Nanobody against a DUF4160 domain protein: side chain choices on a strand-and-helix site

The chemical problem here is a mixed surface. The target offers a strand and a neighboring helix, with oily side chains sitting close to several arginines. A binder has to cover the oily parts, live with a lot of positive charge, and satisfy the polar groups it buries. Side chains that suit one of those jobs can be a poor fit for another a few ångströms away.

The target is a DUF4160 domain-containing protein from Gemmatimonadota, and the binder is a nanobody. Every structure and every outcome below is computed: the effects are read from predicted models judged at the binding interface, and nothing has been measured. Whether any of these designs really binds is unknown.

Target sequence: MPTVLKTAGFIIRVHGPPREHPPPHVHVERGHDELVVIRLGTATSPPSVWAVYRMRNVDVLRAFRLVETHHALIDAAWRRLHG

Starting nanobody, the first baseline: QVQLVESGGGSVQAGGSLRLSCAASGNTSSILAYGWFRQAPGKEREGVAALSSGEPDTYYADSVKGRFTVSLDNAKNTVYLQMNSLKPEDTALYYCAALSKDDDDDDGGQKRSLYWGQGTQVTVSA

Computed backbone of the complex, before any changes:
């Protein structure tokens, strides 16, 4: 599972599913136990948060913005892994 | 759905102060956190300050710590950004954002949506 970017104490990763073609998404990690899973947006749908684990809401906002800022890089990494 | 309207932008000389407001409407009881972001020409949009709607958690970018203060009036569903000791580098379009619980919960997670205002311009002259 490659790391796409590390910035501002966050690690943005793209995970490959073994058997499915899920909608494009990323895992944004912070510290040892904080995680937010963000579904990437499309031309017709804005990005959204699928799950939050142990991350403060202010940090979820920061993570969400970082995903939007780096959307092109993240989307390219997703496509390389999924296809 | 959540709608956000910023106000309070304007022009000021370096060293001055401005107070931005962001009025939230719609399903405001679902809002978990508010944030202020800014974008200067030719730069990426960056986070400036944020706070949780129900607890004293805050975040400030290092570049604004000690100069900017974010606060919330829950009765008015309005978040404020007090900007003191303004510098030309603070010139940007300032956006309000809200992190909201999604109306349609499912078993797979704790869905959230991010809403944005239209932005308010802040210009700081030397």
């Amino acid at each position: 599972m490659p790391t796409v970017l590390k910035t501002a104490g966050f690690i943005i990763r793209v995970h490959g599913p073994p058997r499915e073609h899920p909608p494009p998404h990323v895992h944004v990690e912070r510290g040892h136990d904080e995680l937010v899973v963000i579904r990437l947006g499309t031309a017709t749908s804005p990005p959204s948060v699928w799950a939050v684990y142990r991350m403060r809401n202010v940090d979820v906002l920061r993570a969400f913005r970082l995903v939007e800022t780096h959307h092109a890089l993240i989307d390219a990494a997703w496509r390389r892994l999924h296809g | 759905q959540v709608q956000l309207v910023e106000s309070g932008g304007g022009s000021v000389q370096a060293g001055g102060s401005l107070r931005l407001s962001c009025a939230a409407s719609g399903n405001t009881s679902s809002i978990l956190a508010y944030g202020w972001f800014r974008q200067a020409p030719g730069k990426e949009r960056e986070g400036v300050a944020a706070l949780s709607s129900g607890e004293p958690d805050t975040y400030y970018a290092d570049s604004v710590k000690g100069r900017f203060t974010v606060s919330l009036d829950n009765a008015k569903n309005t978040v404020y950004l007090q900007m003191n000791s303004l510098k030309p580098e603070d010139t940007a379009l300032y956006y309000c954002a809200a992190l909201s619980k999604d109306d349609d919960d499912d078993d797979g997670g704790q869905k959230r949506s991010l809403y944005w205002g239209q932005g308010t311009q802040v210009t700081v002259s030397a």

Numbers simply count along each chain as shown, so they won't match the usual antibody schemes. On the target, the strand runs from Ser48 to Tyr53 and the helical part of the site from Asn57 to His70, with Arg56 in the loop between them. In the starting model, the binder's Leu99 and Leu114, both in CDR3, cover the target's Leu61, with Leu99 also reaching Asn57 and Val60 and Leu114 reaching Phe64. The binder's Tyr59 in CDR2 lies against the target's Val58 and Arg62, and its Asp57 forms a salt bridge with the target's Arg56. The binder's Arg112, late in CDR3, sits on the target's Val49 and pairs with it backbone to backbone. Each mutant below is compared with the baseline of that moment.

The first mutant is Asp57→Glu, in CDR2. Relative to the baseline, Asp57→Glu is predicted to make the binder an equivalent binder of the target. The old Asp touches the target's Arg56 and forms a salt bridge with it, and the modelled Glu does both as well. The likely reason is that the negative charge is what matters to that arginine, and the edit keeps it. The baseline stays as it was.

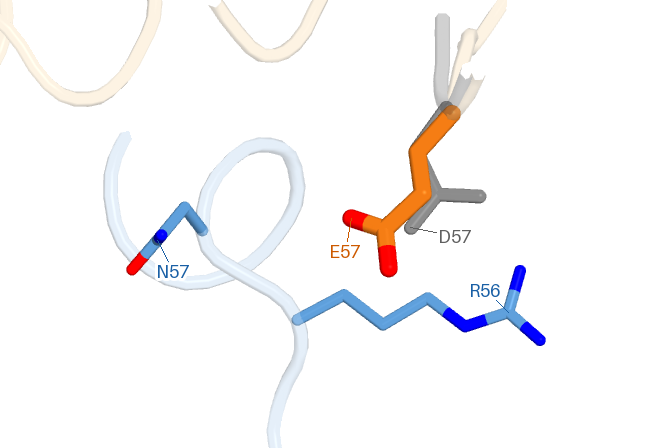
Close-up of Asp57→Glu with the target's Arg56 and Asn57; the old side chain is gray, the new one orange and the target's residues blue. Throughout, dashed lines are the polar contacts of just the one model drawn; the text counts only contacts that most of the models share.

Next comes a triple mutant, Leu51→Trp + Thr58→Ile + Gly109→Asn, with two edits in CDR2 and one in CDR3. Introduced into the binder, the three together give a predicted affinity that is compromised. In the baseline all three positions are only at the fringe of the interface: Leu51 near the target's Val58, Thr58 near Arg56, and Gly109 near Trp50 and Ala51. The mutant's model is too uncertain to say where the new side chains go, so the contacts don't explain the loss, and nothing here shows which edit is responsible. None of them is carried forward.

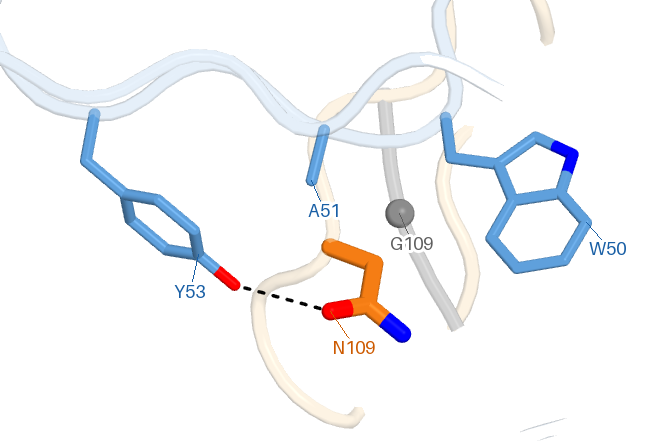
Close-up of Gly109→Asn with the target's Trp50, Ala51 and Tyr53.

The next mutant is Arg112→Tyr, in CDR3. My guess from the models is that Arg112→Tyr strengthens binding. The old Arg rests on the target's Val49 and shares a backbone hydrogen bond with it. The new Tyr covers Val49, Val52 and Val60, although that backbone bond is not seen in this model. One inference is that a long, positively charged side chain gains little among valines, so replacing it costs nothing and may help. Tyr112 is now part of the baseline.

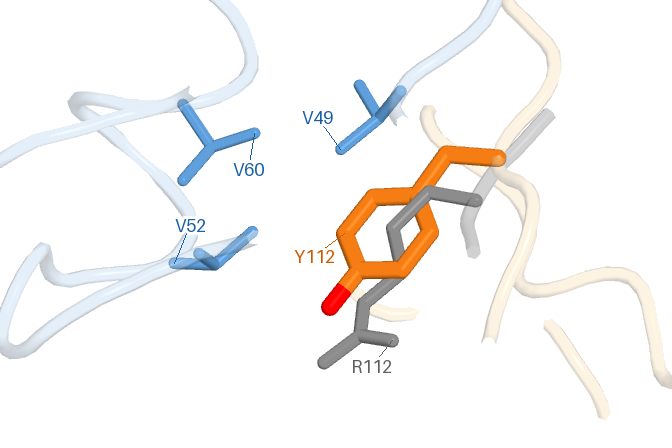
Close-up of Arg112→Tyr with the target's Val49, Val52 and Val60.

The same position is then changed again, with Tyr112→Asp. The predicted effect of Tyr112→Asp on binding, judged against the new baseline, is neutral. Asp keeps contact with the target's Val49 and shows the backbone hydrogen bond to it, but gives up Val52 and Val60. So the wider coverage by Tyr doesn't seem decisive, perhaps because the backbone pairing makes up for part of what is lost. Tyr112 stays in the baseline.

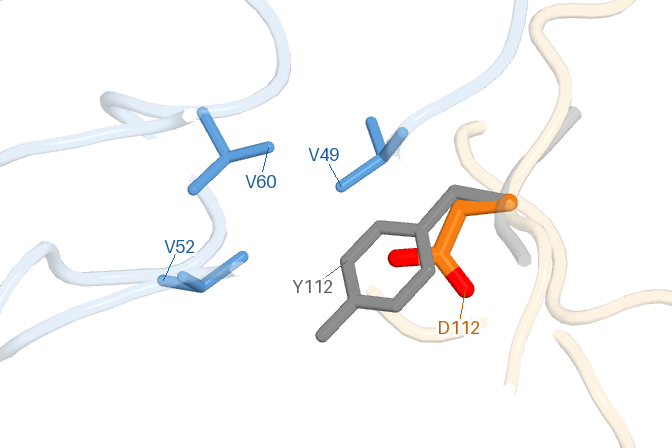
Close-up of Tyr112→Asp with the target's Val49, Val52 and Val60.

Back in CDR2, the next mutant is Tyr59→Ile. The log entry for Tyr59→Ile would read: binder predicted to be looser than the baseline. The old Tyr lies against the target's Val58 and Arg62. Ile still touches both and adds Arg56, so counting neighbors would point the wrong way. The plausible difference is the aromatic ring, whose flat face can sit well against an arginine as well as a valine, while Ile offers only an aliphatic surface. Tyr59 is kept.

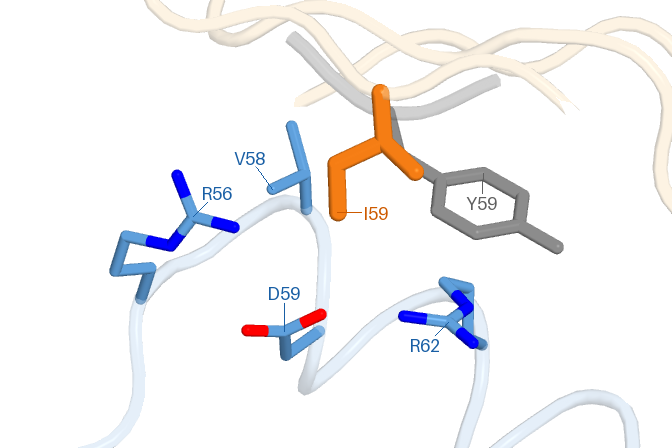
Close-up of Tyr59→Ile with the target's Arg56, Val58, Asp59 and Arg62.

Now a pair in CDR3, Gly109→His + Lys111→Arg. Relative to the baseline, the pair is predicted to make the binder a better binder of the target. Gly109 has no steady contact beforehand, whereas His109 rests on the target's Trp50. Lys111 only grazes the target's Val49, and Arg111 ends up near the target's Arg39, a like charge that shouldn't help by itself. The new aromatic contact at 109 is the more natural explanation, but the edits came together and neither can be given the credit. Both join the baseline.

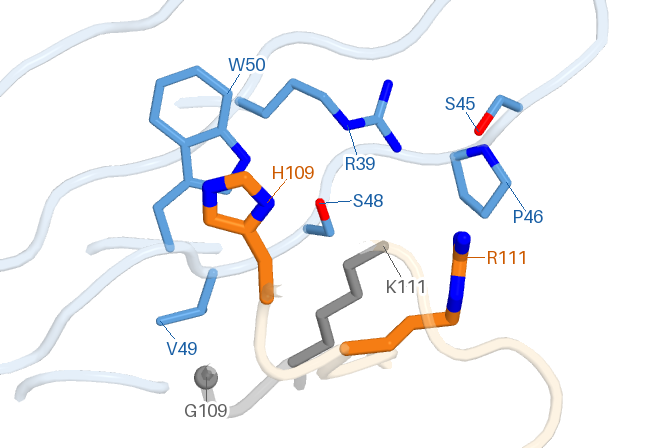
Close-up of Lys111→Arg and Gly109→His with the target's Arg39, Ser45, Pro46, Ser48, Val49 and Trp50.

Another triple follows: Leu32→Ser in CDR1, Ser53→Thr in CDR2 and Leu114→Val in CDR3. Introduced into the binder, Leu32→Ser + Ser53→Thr + Leu114→Val give a predicted affinity that is improved. Ser32 makes less of the target's Asn57 than Leu32 did, and position 53 has no steady contact before or after. Leu114 sits on the target's Phe64 and Arg65, while Val114 sits on Leu61 and Phe64. Elsewhere, the binder's Glu44 now touches the target's Thr69, Leu99 touches Asn57, and His109 moves from Trp50 to Ala51. A smaller oily side chain at 114 may suit the oily face of the helix, but that is an inference from a bundle of three. All three are carried forward.

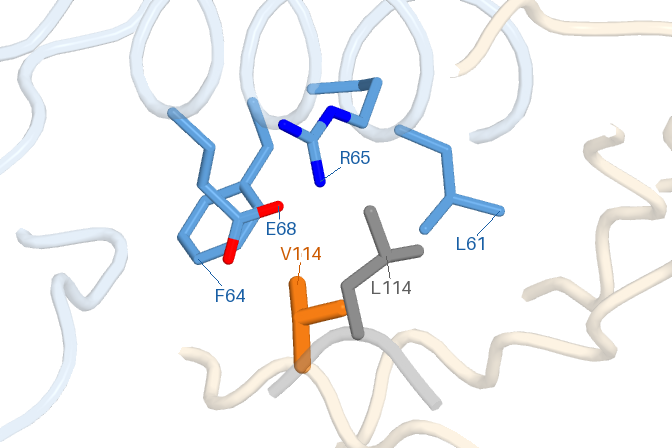
Close-up of Leu114→Val with the target's Leu61, Phe64, Arg65 and Glu68.

The next mutant is Ala50→Gly + Ala98→Pro, one edit in CDR2 and one in CDR3. My guess from the models is that Ala50→Gly + Ala98→Pro weakens binding, and by a lot. Ala50 sits against the target's Val58, and Gly50 hardly reaches it. Position 98 stays at the edge of the target's Leu61 either way. The binder's His109 also loses its contacts with the target's Ala51 and Tyr53, including a hydrogen bond to Tyr53. Proline restricts the backbone, so it could be disturbing CDR3, but the two edits aren't separated. The baseline keeps both alanines.

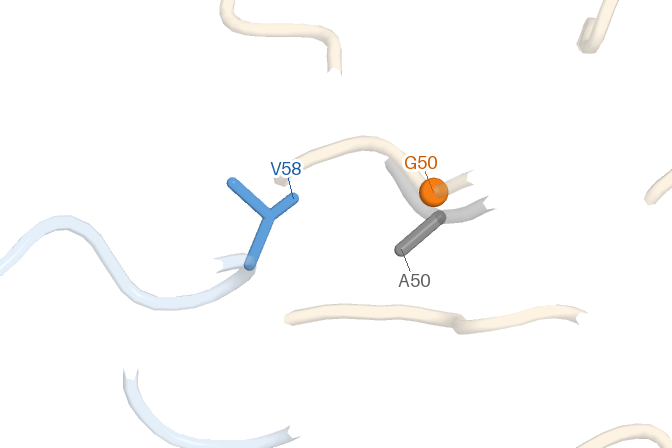
Close-up of Ala50→Gly with the target's Val58.

Leu51→Glu, in CDR2, is tried by itself. The predicted effect of Leu51→Glu on binding, judged against the baseline, is neutral. Leu51 only brushes the target's Val58, and so does Glu51. With so little contact to begin with, it makes sense that swapping an oily side chain for a charged one changes little. Leu51 remains.

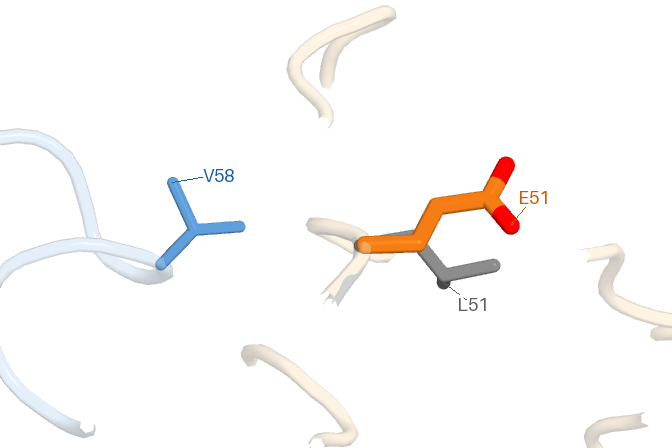
Close-up of Leu51→Glu with the target's Val58.

Position 112 comes up again with Tyr112→His. Logged against the baseline, Tyr112→His comes out as a binder that is likely looser, going by the prediction. In the current baseline, Tyr112 touches the target's Val49 and Val52 and has the backbone hydrogen bond to Val49. His112 keeps the bond and Val49 but loses Val52. The binder's His109 drops its contact with the target's Tyr53, and Arg111 again sits near the target's Arg39. Asp also gave up Val52 in the earlier background without a predicted penalty, so the lost valine can't be the whole story, and the contacts leave this one partly unexplained. Tyr112 stays.

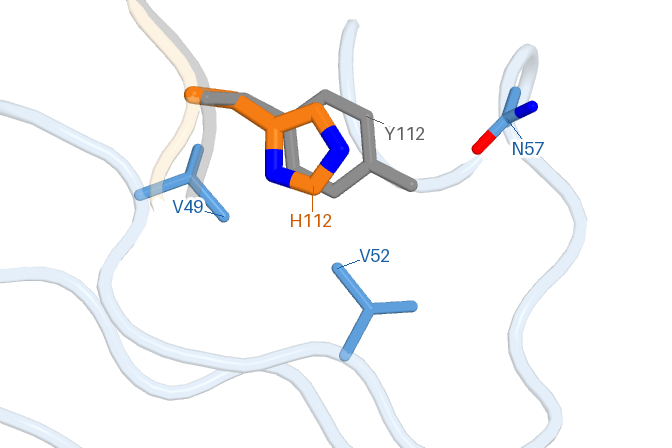
Close-up of Tyr112→His with the target's Val49, Val52 and Asn57.

Leu99→Ile, in the middle of the CDR3 contact, is a swap between two oily side chains of the same size. Relative to the baseline, Leu99→Ile is predicted to make the binder a much poorer binder of the target. Leu99 touches the target's Asn57, Val60 and Leu61, and Ile99 keeps only Leu61. The binder's His109 also leaves Ala51 and Tyr53 for Trp50. Since oiliness and size barely change, the likely culprit is shape: Ile branches closer to the backbone and doesn't fill the same space. Leu99 is retained.

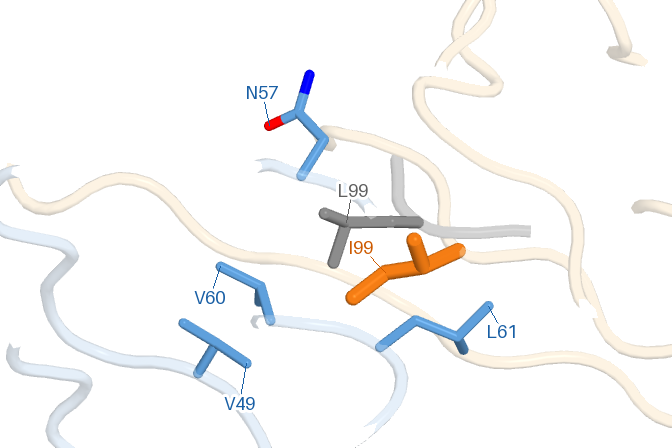
Close-up of Leu99→Ile with the target's Val49, Asn57, Val60 and Leu61.

The next mutant is Ala50→Val + Tyr59→Ser + Val114→Ile. Introduced into the binder, these three give a predicted affinity that is severely compromised. The baseline has Ala50 on the target's Val58, Tyr59 on Val58 and Arg62, and Val114 on Leu61 and Phe64. The mutant's modelled placement isn't reliable enough to read new contacts. Losing the Tyr59 ring fits with the earlier Ile result, but the edits at 50 and 114 could matter just as much. The baseline is unchanged.

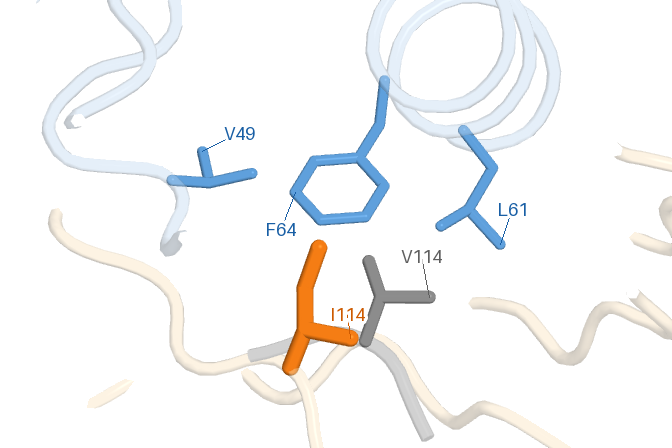
Close-up of Val114→Ile with the target's Val49, Leu61 and Phe64.

Ser52→Tyr puts a large aromatic side chain into CDR2. My guess from the models is that Ser52→Tyr weakens binding badly. Ser52 lies lightly beside the target's Asn57 and Val58, and the mutant gives no dependable position for Tyr52. The simplest inference is size: a small side chain sits close to the target there, and a bulky ring may not fit. Ser52 stays for now.

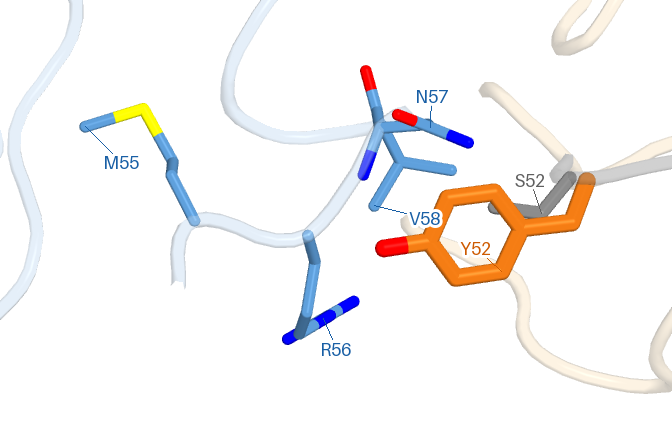
Close-up of Ser52→Tyr, with the variant laid onto the earlier design's pose, and the target's Met55, Arg56, Asn57 and Val58.

One more change at 112 is Tyr112→Ser. The predicted effect of Tyr112→Ser on binding, judged against the baseline, is neutral. Ser112 keeps the backbone hydrogen bond and the contact with the target's Val49 while losing Val52. The binder's His109 also loses Ala51 and Tyr53, hydrogen bond included. As with Asp, the retained backbone pairing may cover much of the loss, though it doesn't explain why His does worse. Tyr112 is kept.

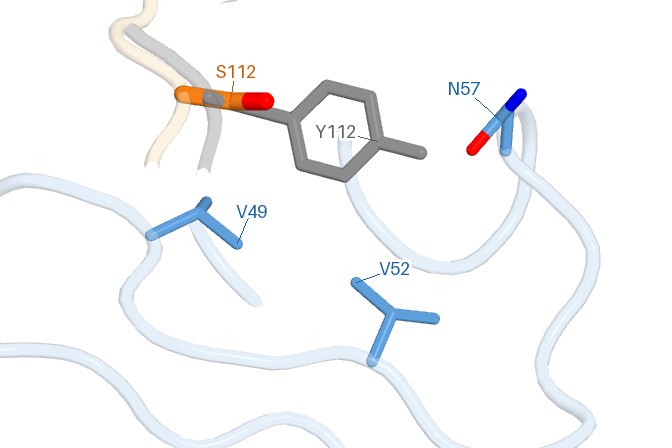
Close-up of Tyr112→Ser with the target's Val49, Val52 and Asn57.

Position 52 returns with Ser52→Asp. The log entry for Ser52→Asp would read: binder predicted to be tighter than the baseline. Ser52 was only lightly in contact with the target's Asn57 and Val58, while Asp52 forms a hydrogen bond to Asn57. The binder's Phe37 also gains the target's Arg62, and Asp57 loses some of its contact with Arg56. A compact polar side chain that can bond to an asparagine is a sensible match here. Asp52 enters the baseline.

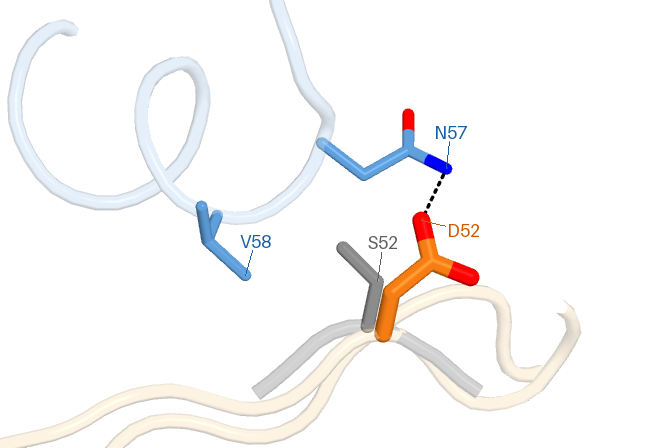
Close-up of Ser52→Asp with the target's Asn57 and Val58.

Then Asp57→Glu returns with a partner, as Asp57→Glu + Ala98→Val. Relative to the baseline, this pair is predicted to make the binder an equivalent binder of the target. Asp57 has a salt bridge with the target's Arg56, while Glu57 touches Arg56 without a clear salt bridge in this model. Val98 stays at the margin of Leu61, as Ala98 did, and the binder's Thr58 loses a backbone hydrogen bond to Arg56. These losses carry no visible predicted cost, and the contacts don't say why. The baseline stands.

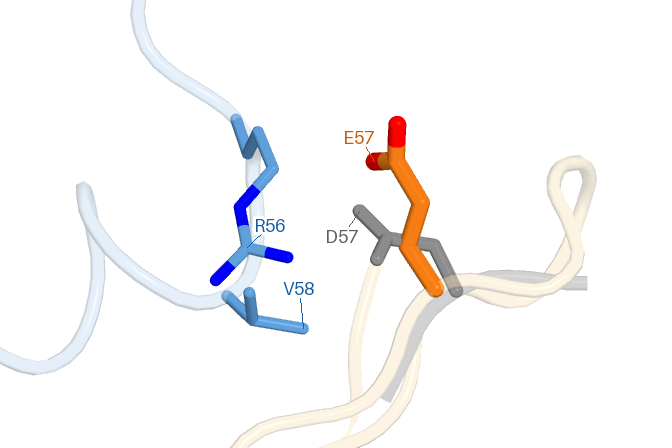
Close-up of Asp57→Glu with the target's Arg56 and Val58.

The best design overall is therefore the one from Ser52→Asp. It carries Leu32→Ser, Ser52→Asp, Ser53→Thr, Gly109→His, Lys111→Arg, Arg112→Tyr and Leu114→Val, and it is predicted to be a far better binder than the start.

Final nanobody: QVQLVESGGGSVQAGGSLRLSCAASGNTSSISAYGWFRQAPGKEREGVAALDTGEPDTYYADSVKGRFTVSLDNAKNTVYLQMNSLKPEDTALYYCAALSKDDDDDDGHQRYSVYWGQGTQVTVSA

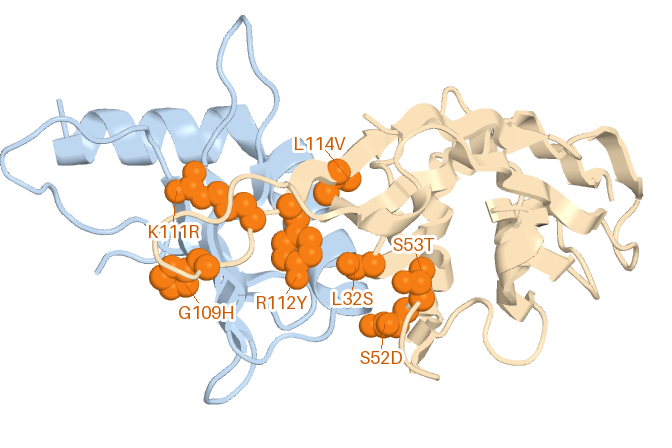
The whole final complex, with the target in pale blue, the binder in pale orange and the side chains that differ from the start as orange spheres.

So what does this target want from a binder? Over the helix, the predictions favor Leu at 99, against the target's Asn57, Val60 and Leu61, and Ile is a poor substitute. They favor an aromatic Tyr at 59, over Val58 and Arg62. Val at 114 sits well on Leu61 and Phe64, but it was only tested alongside other edits. At 52 they favor a compact polar side chain, with Asp hydrogen bonding to the target's Asn57, and they warn against a bulky Tyr.

Facing the target's Arg56, an acid at 57 is the consistent feature, and Asp and Glu look interchangeable. Along the strand, Tyr, Asp and Ser at 112 all come out level, with His worse and the original Arg worse than Tyr, so avoiding those two is safer advice than insisting on an aromatic. His at 109 reaches the target's Ala51 and Tyr53 in the final model, but it arrived together with Arg111, so its own share is unknown. Position 51 is forgiving, at least toward Glu. Changes at Ala50 appear only in mutants predicted to be much weaker, always with other edits, so leaving it alone is the cautious choice.